# Binder helices against an HNH endonuclease domain: reading the interface one substitution at a time

The target is an HNH endonuclease signature motif containing protein from unclassified Plantibacter, and the binder is a 63-residue minibinder.

Target sequence: TRLFTRGQKLALAERDGGCAWTGCTHPPSFTEAHHITWWSQGGPTNLDNGVLLCPFHHHRIHDDHWTITIQNSVPWFIPPSDIDRHQTPIRGGRIHLAA

Starting binder, the first template: QSMKEEIEELLKKNKEFTEEHLEELKKNPEFSMRFMSMILDNLDEEDYSVEEAYKFVIEFFSQ

Structure prediction before any mutation:
């Protein structure tokens, strides 16, 4: 289906800790589950294509055309070339200590 | 629990964060739309009227 289920949103909250944008402290209750590859473009509704974003960073990412990728359960934010010509990926999500 | 009550509980839970962005919410229509999308994403019901939900959010901040 198009919408993330409650269980998927809880799993994203466990993974991302809240808004996944680098340095953001907004909790999961202040986020929306975002499709990395849009549903209209064939993006699946699953954890590897989902990320939590607060309204502020959801707005910035869409308006400025940032790209998001998930690598080893870590979201990365890739700036568009007009913001960073080198498009250096920025690590998102919360810092997690090794067990 | 009514939609209004669910929205009020959500806004109270996130009060500090919402107030942090209050000016942007009031002055930027695109930001307001995304804020509303977040509110709807956190509601349990699928049959919400977007217009009614928007009304309740505006009422909350018009106090």
């Amino acid at each position: 289906t198009r919408l993330f289920t409650r269980g998927q949103k809880l799993a994203l909250a466990e993974r991302d800790g809240g808004c996944a944008w680098t340095g953001c402290t907004h909790p999961p209750s202040f986020t929306e589950a975002h499709h990395i590859t849009w549903w209209s473009q064939g993006g699946p509704t699953n954890l590897d294509n989902g990320v939590l974003l607060c309204p502020f960073h959801h707005h910035r990412i869409h308006d400025d055309h940032w790209t998001i990728t998930i690598q080893n359960s870590v979201p990365w934010f890739i700036p568009p070339s007009d913001i960073d010509r080198h498009q250096t990926p920025i690590r998102g999500g919360r810092i997690h200590l090794a067990a | 629990q009514s939609m209004k009550e669910e929205i009020e509980e959500l806004l109270k839970k996130n009060k500090e964060f919402t107030e942090e962005h209050l000016e942007e919410l009031k002055k930027n229509p695109e930001f307001s739309m995304r804020f509303m999308s977040m509110i709807l994403d956190n509601l349990d019901e699928e049959d919400y009227s977007v217009e009614e939900a928007y009304k309740f959010v505006i009422e909350f901040f018009s106090q």

Nothing here was tested at the bench: the structures and the effects on binding are all model predictions.

## Helix 2 at position 34, with helix 1 alongside

The first design carries F17P/R34K, and it is computed to be unfavorable compared with the starting template. In the template, F17 on binder helix 1 packs on the target's H26, P27 and F30, while R34 on helix 2 packs on the target's H58. The model doesn't settle on a reliable bound arrangement for the variant, so its new contacts are unknown. Proline is a poor fit inside a helix, which may be the larger problem, but the two changes aren't separated. The template stays as it was.

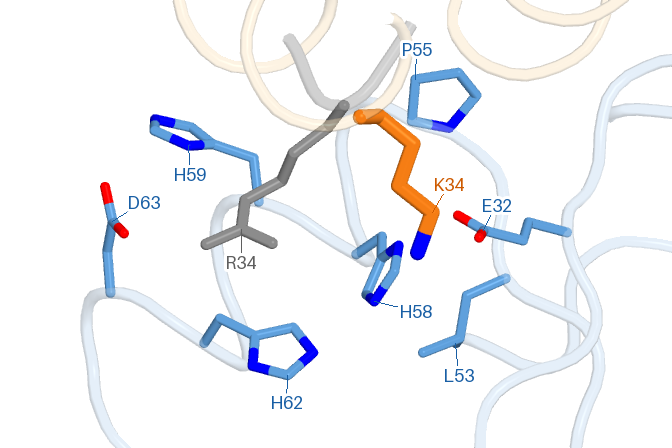
Binder substitution R34K laid onto the earlier pose, with the old side chain in gray, the new one in orange and target residues including H58, H59 and H62 in blue. Only one of the repeated predictions is pictured each time, with dashes for its possible hydrogen bonds; the text goes by what most predictions agree on, which may be fewer bonds.

Next comes R34N/F35W/S37H, three changes along helix 2 of the same template. Predicted affinity is lower. Before the change, R34 lies against the target's H58, F35 packs on F30 and P55, and S37 hydrogen-bonds to E32. The variant's own contacts can't be read with confidence. One plausible factor is that asparagine, much shorter than arginine, covers less of H58, though the tryptophan or the histidine could equally be to blame. The starting sequence remains the template.

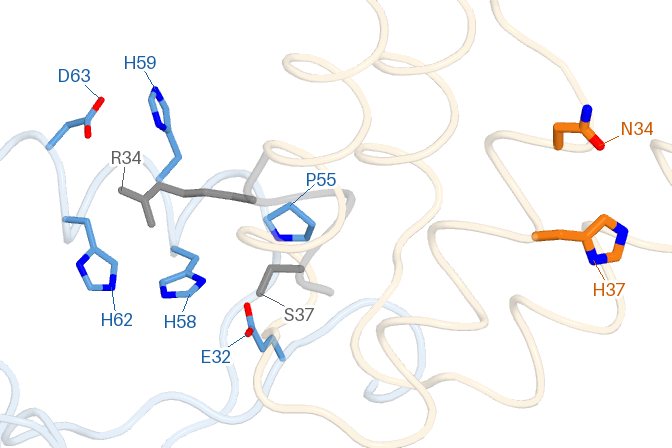
Binder substitutions R34N and S37H laid onto the earlier pose, near the target's E32, H58 and H62.

The third design, L10A/H21F/R34Q, is expected to hurt binding. L10 makes only marginal contact with the target's S29, whereas H21 packs on H26 and F56, and R34 again sits on H58. Phenylalanine keeps a ring at position 21 but gives up histidine's polar groups, which may matter next to the target's H26. No dependable pose exists to check this, and the three effects can't be told apart. The template is unchanged.

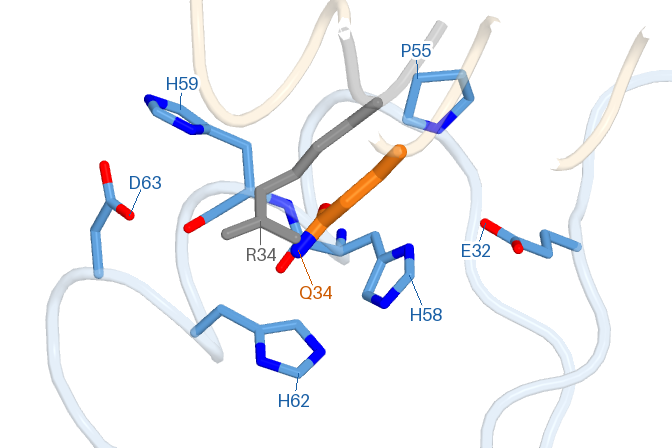
Binder substitution R34Q laid onto the earlier pose, with the target's H58, H59 and H62 among the residues drawn.

With E20Q/R34Y, still on the starting sequence, predicted binding is far stronger, and this design becomes the new template. Residue 20, on helix 1, has the same slight contact with the target's H26 before and after. The visible change is at position 34: arginine touched only H58, while Y34 packs on P55, H58, H59 and H62 and hydrogen-bonds to H62. F31 gives up its packing on H59 in the process. A broad aromatic ring with a polar hydroxyl plausibly suits this patch of histidines and proline, although E20Q was never tested apart from it.

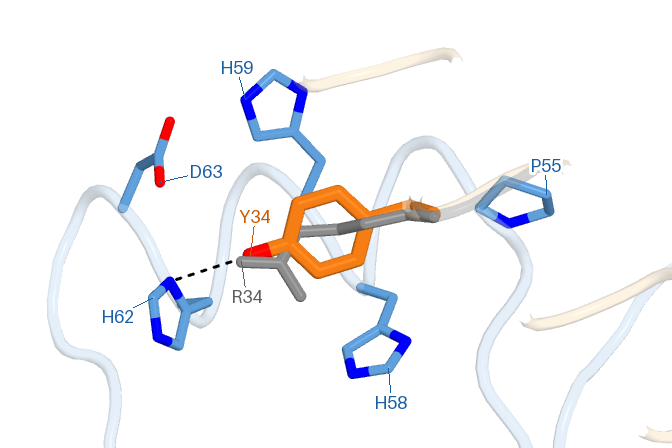
Binder substitution R34Y beside the target's P55, H58, H59 and H62.

## Both helices around the target's F30

On the new template, N14P/F35A/M38Y is computed to be highly unfavorable. N14 hydrogen-bonds to both the side chain and the backbone of the target's S29 and packs on F30. F35 packs on F30 and P55, and M38 covers F30, T31 and P55. All three therefore work around the same loop, and the model can't place the variant confidently. Alanine leaves little side chain to fill the space of F35, a likely contributor, but proline in helix 1 is another candidate. The template stays.

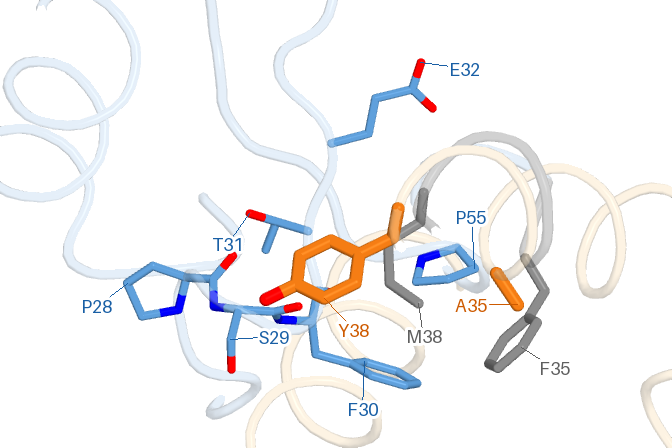
Binder substitutions F35A and M38Y laid onto the earlier pose, around the target's F30, T31 and P55.

K13Q/F17I/Y34L follows, and predicted affinity is much lower. K13 packs on the target's S29, F17 on H26, P27 and F30, and Y34 on the P55 and histidine patch. Leucine at 34 is greasy but has neither the ring nor the hydroxyl, so it can't reproduce tyrosine's hydrogen bond to H62. That may explain part of the drop, while isoleucine replaces another aromatic ring at 17. With no trustworthy pose, the shares stay unknown, and the template is kept.

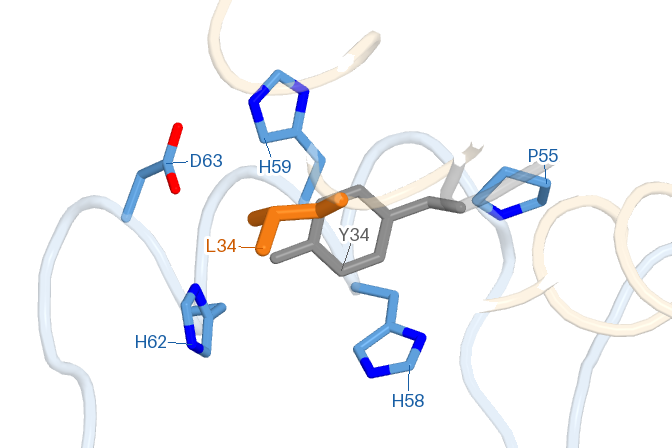
Binder substitution Y34L laid onto the earlier pose, with the target's P55, H58, H59 and H62.

The next design, L10M/F35A/E46I, is expected to reduce affinity greatly. L10 barely reaches the target's S29, and E46, in the loop after helix 2, packs on L3. F35 has the more substantial role, lying against F30 and P55. Its truncation to alanine again removes most of a hydrophobic side chain, which is the simplest suspect, but the other two changes came along with it. The bound arrangement is uncertain, and the template doesn't change.

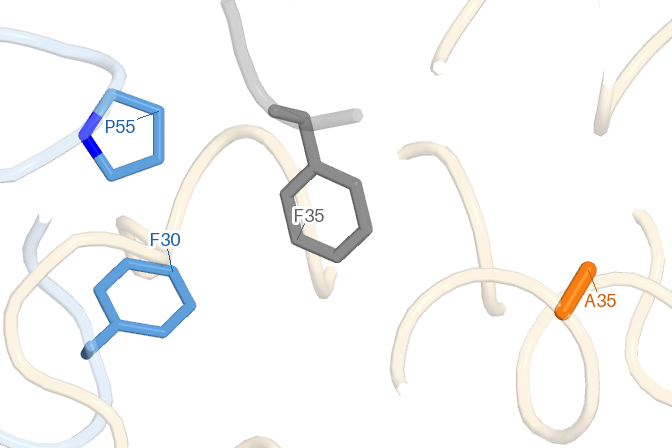
Binder substitution F35A laid onto the earlier pose, beside the target's F30 and P55.

## The middle of helix 2 and the loop after it

F31Y/F35R/D44H gives much weaker predicted binding. F31 packs on the target's P55 and F56, F35 on F30 and P55, and D44, in the loop, forms a salt bridge with R6. Arginine at 35 would put a positive charge where a hydrophobic ring meets phenylalanine and proline, a probable mismatch. D44H also takes away the acid that pairs with R6. The model offers no firm pose to weigh these against each other, so the template carries on unaltered.

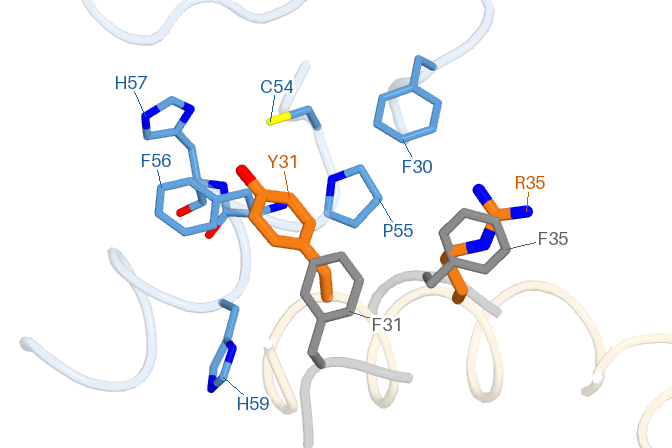
Binder substitutions F31Y and F35R laid onto the earlier pose, with the target's F30, P55 and F56.

In F17H/F31W, both helices change at aromatic positions, and the result is computed to be strongly unfavorable. F17 packs on the target's H26, P27 and F30; F31 packs on P55 and F56. Both replacements are still aromatic, so a ring alone doesn't seem to be enough. Histidine is more polar than phenylalanine, and tryptophan is bulkier; either could fit these surfaces poorly. The variant has no reliable contacts to inspect, and the template holds.

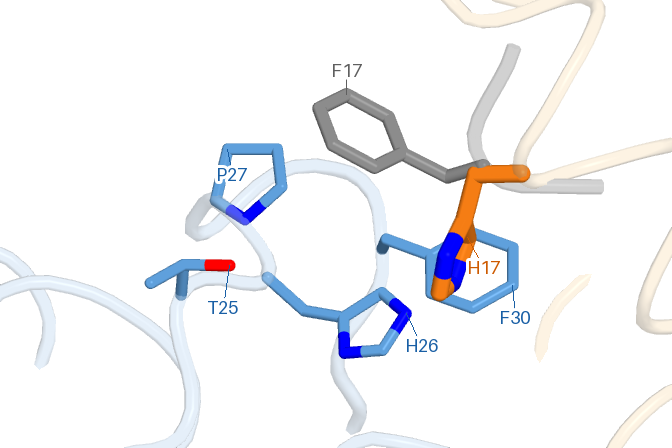
Binder substitution F17H laid onto the earlier pose, near the target's H26, P27 and F30.

F31L/D44E/E46F is likewise expected to hurt binding badly. F31 loses its ring, which had packed on the target's P55 and F56. D44E keeps the negative charge that pairs with R6 but lengthens the side chain, and E46F swaps an acid for a ring near L3. Losing aromatic surface at 31 is a reasonable suspicion, not an isolated cause, because the pose is unclear. The same template goes forward.

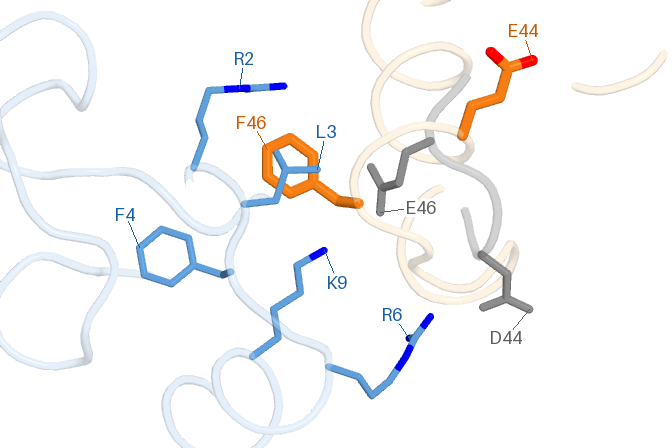
Binder substitutions D44E and E46F laid onto the earlier pose, near the target's L3 and R6.

The combination F31L/M38K/D41E has far lower predicted affinity. M38 packs on the target's F30, T31 and P55. D41 is busier: its side chain forms a salt bridge with K9 and hydrogen-bonds to the backbone of A33, and its own backbone hydrogen-bonds to K9, all despite the like charge of nearby E32. Glutamate keeps the charge but is longer, and lysine puts a charge where M38 makes hydrophobic contact. The latter seems a likely penalty, yet no confident pose separates it from the rest. The template is retained.

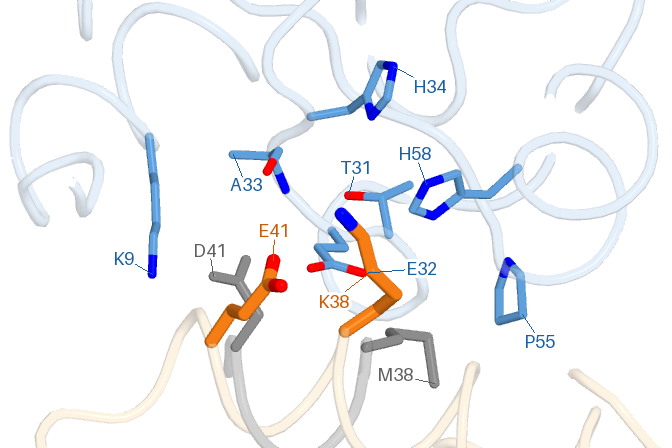
Binder substitutions M38K and D41E laid onto the earlier pose, with the target's K9, E32 and A33.

## S29 on one side, the histidine patch on the other

For N14H/E16P, both on helix 1, predicted binding is far weaker. N14 hydrogen-bonds to the side chain and backbone of the target's S29 and packs on F30, whereas E16 has no steady contact with the target. Even so, E16P may matter through the binder itself, since proline tends to disrupt a helix. The model can't say how the variant would sit, and the template remains.

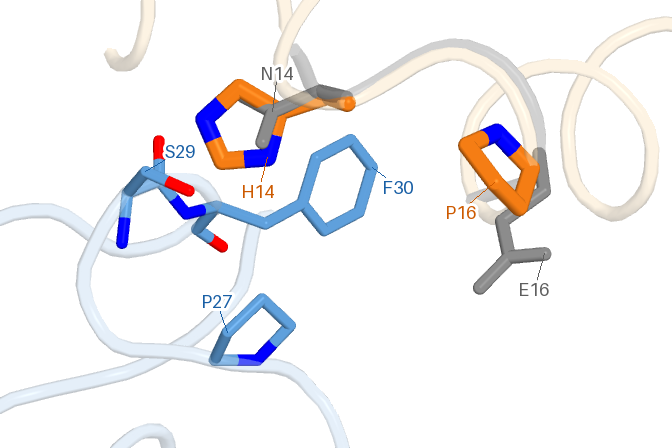
Binder substitutions N14H and E16P laid onto the earlier pose, near the target's S29 and F30.

F31I/Y34G/S37R is computed to be very unfavorable. Y34 packs on the target's P55, H58, H59 and H62 and hydrogen-bonds to H62; F31 packs on P55 and F56; S37 hydrogen-bonds to E32. Glycine has no side chain to make any of Y34's contacts, which probably costs a good deal. Arginine at 37 carries a charge opposite to E32's, but any benefit there doesn't rescue the combination. Its pose is unresolved, and the template is unchanged.

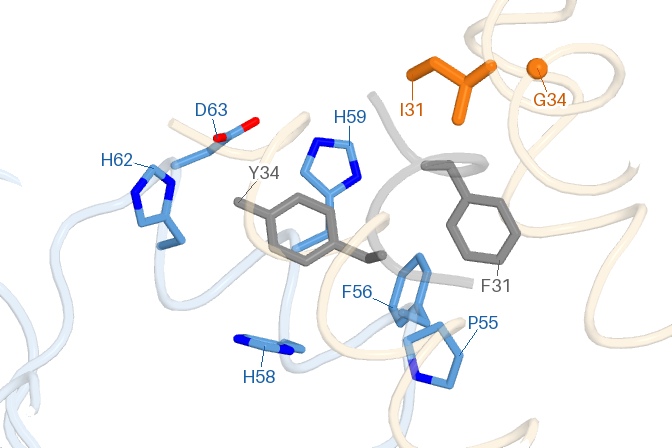
Binder substitutions F31I and Y34G laid onto the earlier pose, with the target's P55, F56 and H62.

Y34I/F35L replaces two neighboring aromatic residues with aliphatic ones, and it is expected to reduce affinity by a wide margin. Y34 serves the histidine patch, and F35 packs on the target's F30 and P55. Both substitutes are hydrophobic, so greasiness by itself doesn't appear sufficient; the lost rings may be the reason. The arrangement of the variant is again uncertain, and the template stands.

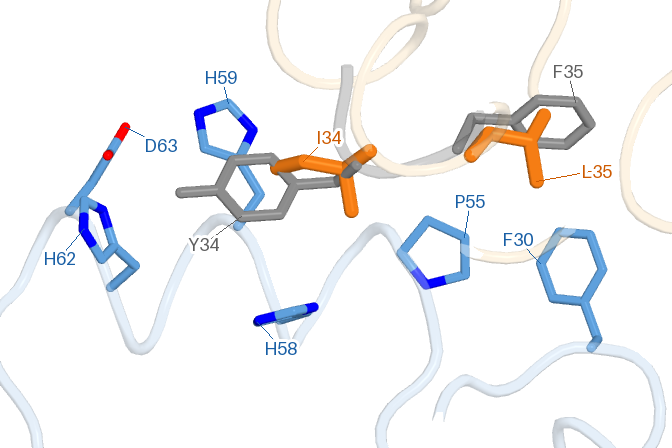
Binder substitutions Y34I and F35L laid onto the earlier pose, with the target's F30, P55 and H62.

## Helix 1 along H26, S29 and F30

L10Y/T18A/H21Y, all on helix 1, is computed to be favorable, a plain gain that makes it the new template. Y10 hydrogen-bonds to the backbone of the target's S29, where L10 had only marginal contact. A18 now packs on F30. H21 already hydrogen-bonded to H26 and packed on F30 and F56; Y21 keeps these contacts and adds packing on H26. In exchange, K13 no longer packs on S29, and N14 loses its hydrogen bond to that residue's backbone. The added aromatic surface may account for the gain, but the three substitutions can't be credited separately.

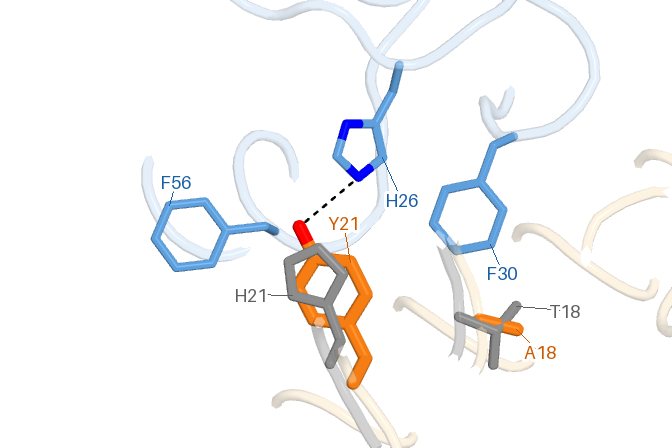
Binder substitutions T18A and H21Y beside the target's H26, F30 and F56.

On this updated template, N14H/F17Y leaves predicted affinity about the same. H14 preserves the hydrogen bond to the target's S29 and the packing on F30, and adds packing on S29. Y17 keeps F17's contacts with P27 and F30 and also touches H26, while Y10 gains packing on F30. These extra contacts don't translate into a predicted gain, and nothing in them explains why. Position 17 does seem able to accept another phenylalanine-like ring. The template isn't replaced.

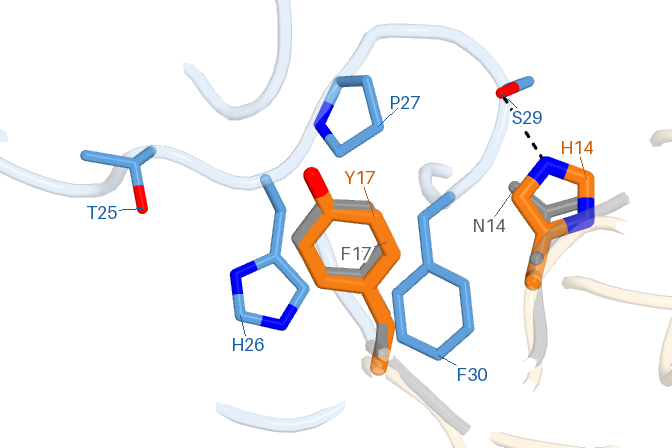
Binder substitutions N14H and F17Y beside the target's H26, P27, S29 and F30.

## F31 and D41 on helix 2

E19L/F31I is expected to hurt binding severely, even though the model places it with confidence. Residue 19 has no steady target contact before or after. I31 still packs on the target's F56 and gains H59, but loses P55. Elsewhere, Q20 hydrogen-bonds to H26, N28 hydrogen-bonds to H59, and E24 packs on F56. The contact changes alone don't account for so large a drop; the missing aromatic ring at 31 is a possible cause. The template is kept.

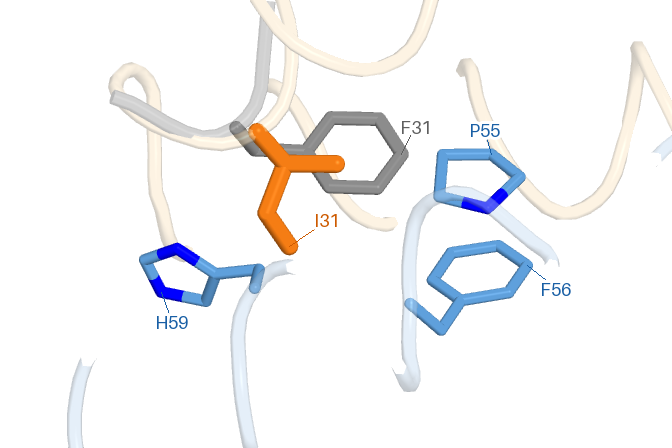
Binder substitution F31I beside the target's P55, F56 and H59.

N14H/F31I/D41N also gives much weaker predicted binding. In the template, D41 has its salt bridge with the target's K9 and its hydrogen bond to the backbone of A33. Asparagine is similar in size but uncharged, so it would ease the repulsion from E32 at the price of the salt bridge, probably a poor trade. F31I is a second suspect, and without a dependable pose the two can't be separated. The template therefore stands.

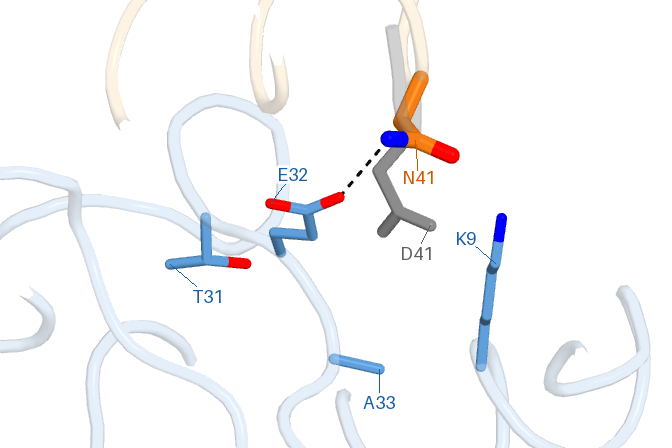
Binder substitution D41N laid onto the earlier pose, near the target's K9, E32 and A33.

## The complete interface

The best design overall is the template that came out of L10Y/T18A/H21Y, which also carries E20Q/R34Y. Its predicted binding is far stronger than that of the starting sequence.

Final binder: QSMKEEIEEYLKKNKEFAEQYLEELKKNPEFSMYFMSMILDNLDEEDYSVEEAYKFVIEFFSQ

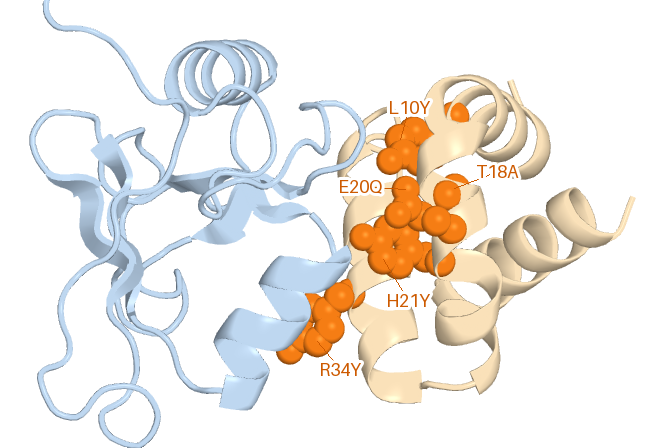
The whole final complex, with the target in pale blue, the binder in pale orange and the side chains that differ from the start shown as orange spheres.

## What this target wants from a binder

The predictions favor two helices closing around the target's F30 loop, with helix 2 continuing over P55 and the histidines. At binder position 34, they favor tyrosine, whose ring packs on P55, H58, H59 and H62. Lysine, asparagine and glutamine accompanied losses from the starting arginine, as did leucine, isoleucine and glycine from tyrosine.

Positions 31 and 35 are best left as phenylalanine. Every design that altered either one fared worse, whether the replacement was aliphatic, larger, more polar or charged, although each included other changes. Position 17 favors an aromatic, mostly hydrophobic side chain: tyrosine looks neutral, while proline, isoleucine and histidine appeared only in weaker designs. Methionine at 38 suits the hydrophobic surface of F30 and P55, and neither lysine nor tyrosine came with a gain there.

On helix 1, tyrosines at 10 and 21 with alanine at 18 are favored as a set. Position 14 needs a polar side chain that can reach S29; asparagine does this, and histidine can too. Near the far end of helix 2, aspartate at 41 offers both the charge for K9 and a hydrogen bond to A33's backbone, and the designs with glutamate or asparagine there lost ground. Serine at 37, which hydrogen-bonds to E32, is also the safer choice.

What the predictions advise against is proline within helix 1, small or aliphatic replacements for the key rings, and charge in the pocket around F30 and P55. Because nearly every lesson comes from combined substitutions, single changes at 31, 34, 35 and 41 would be the most informative next check.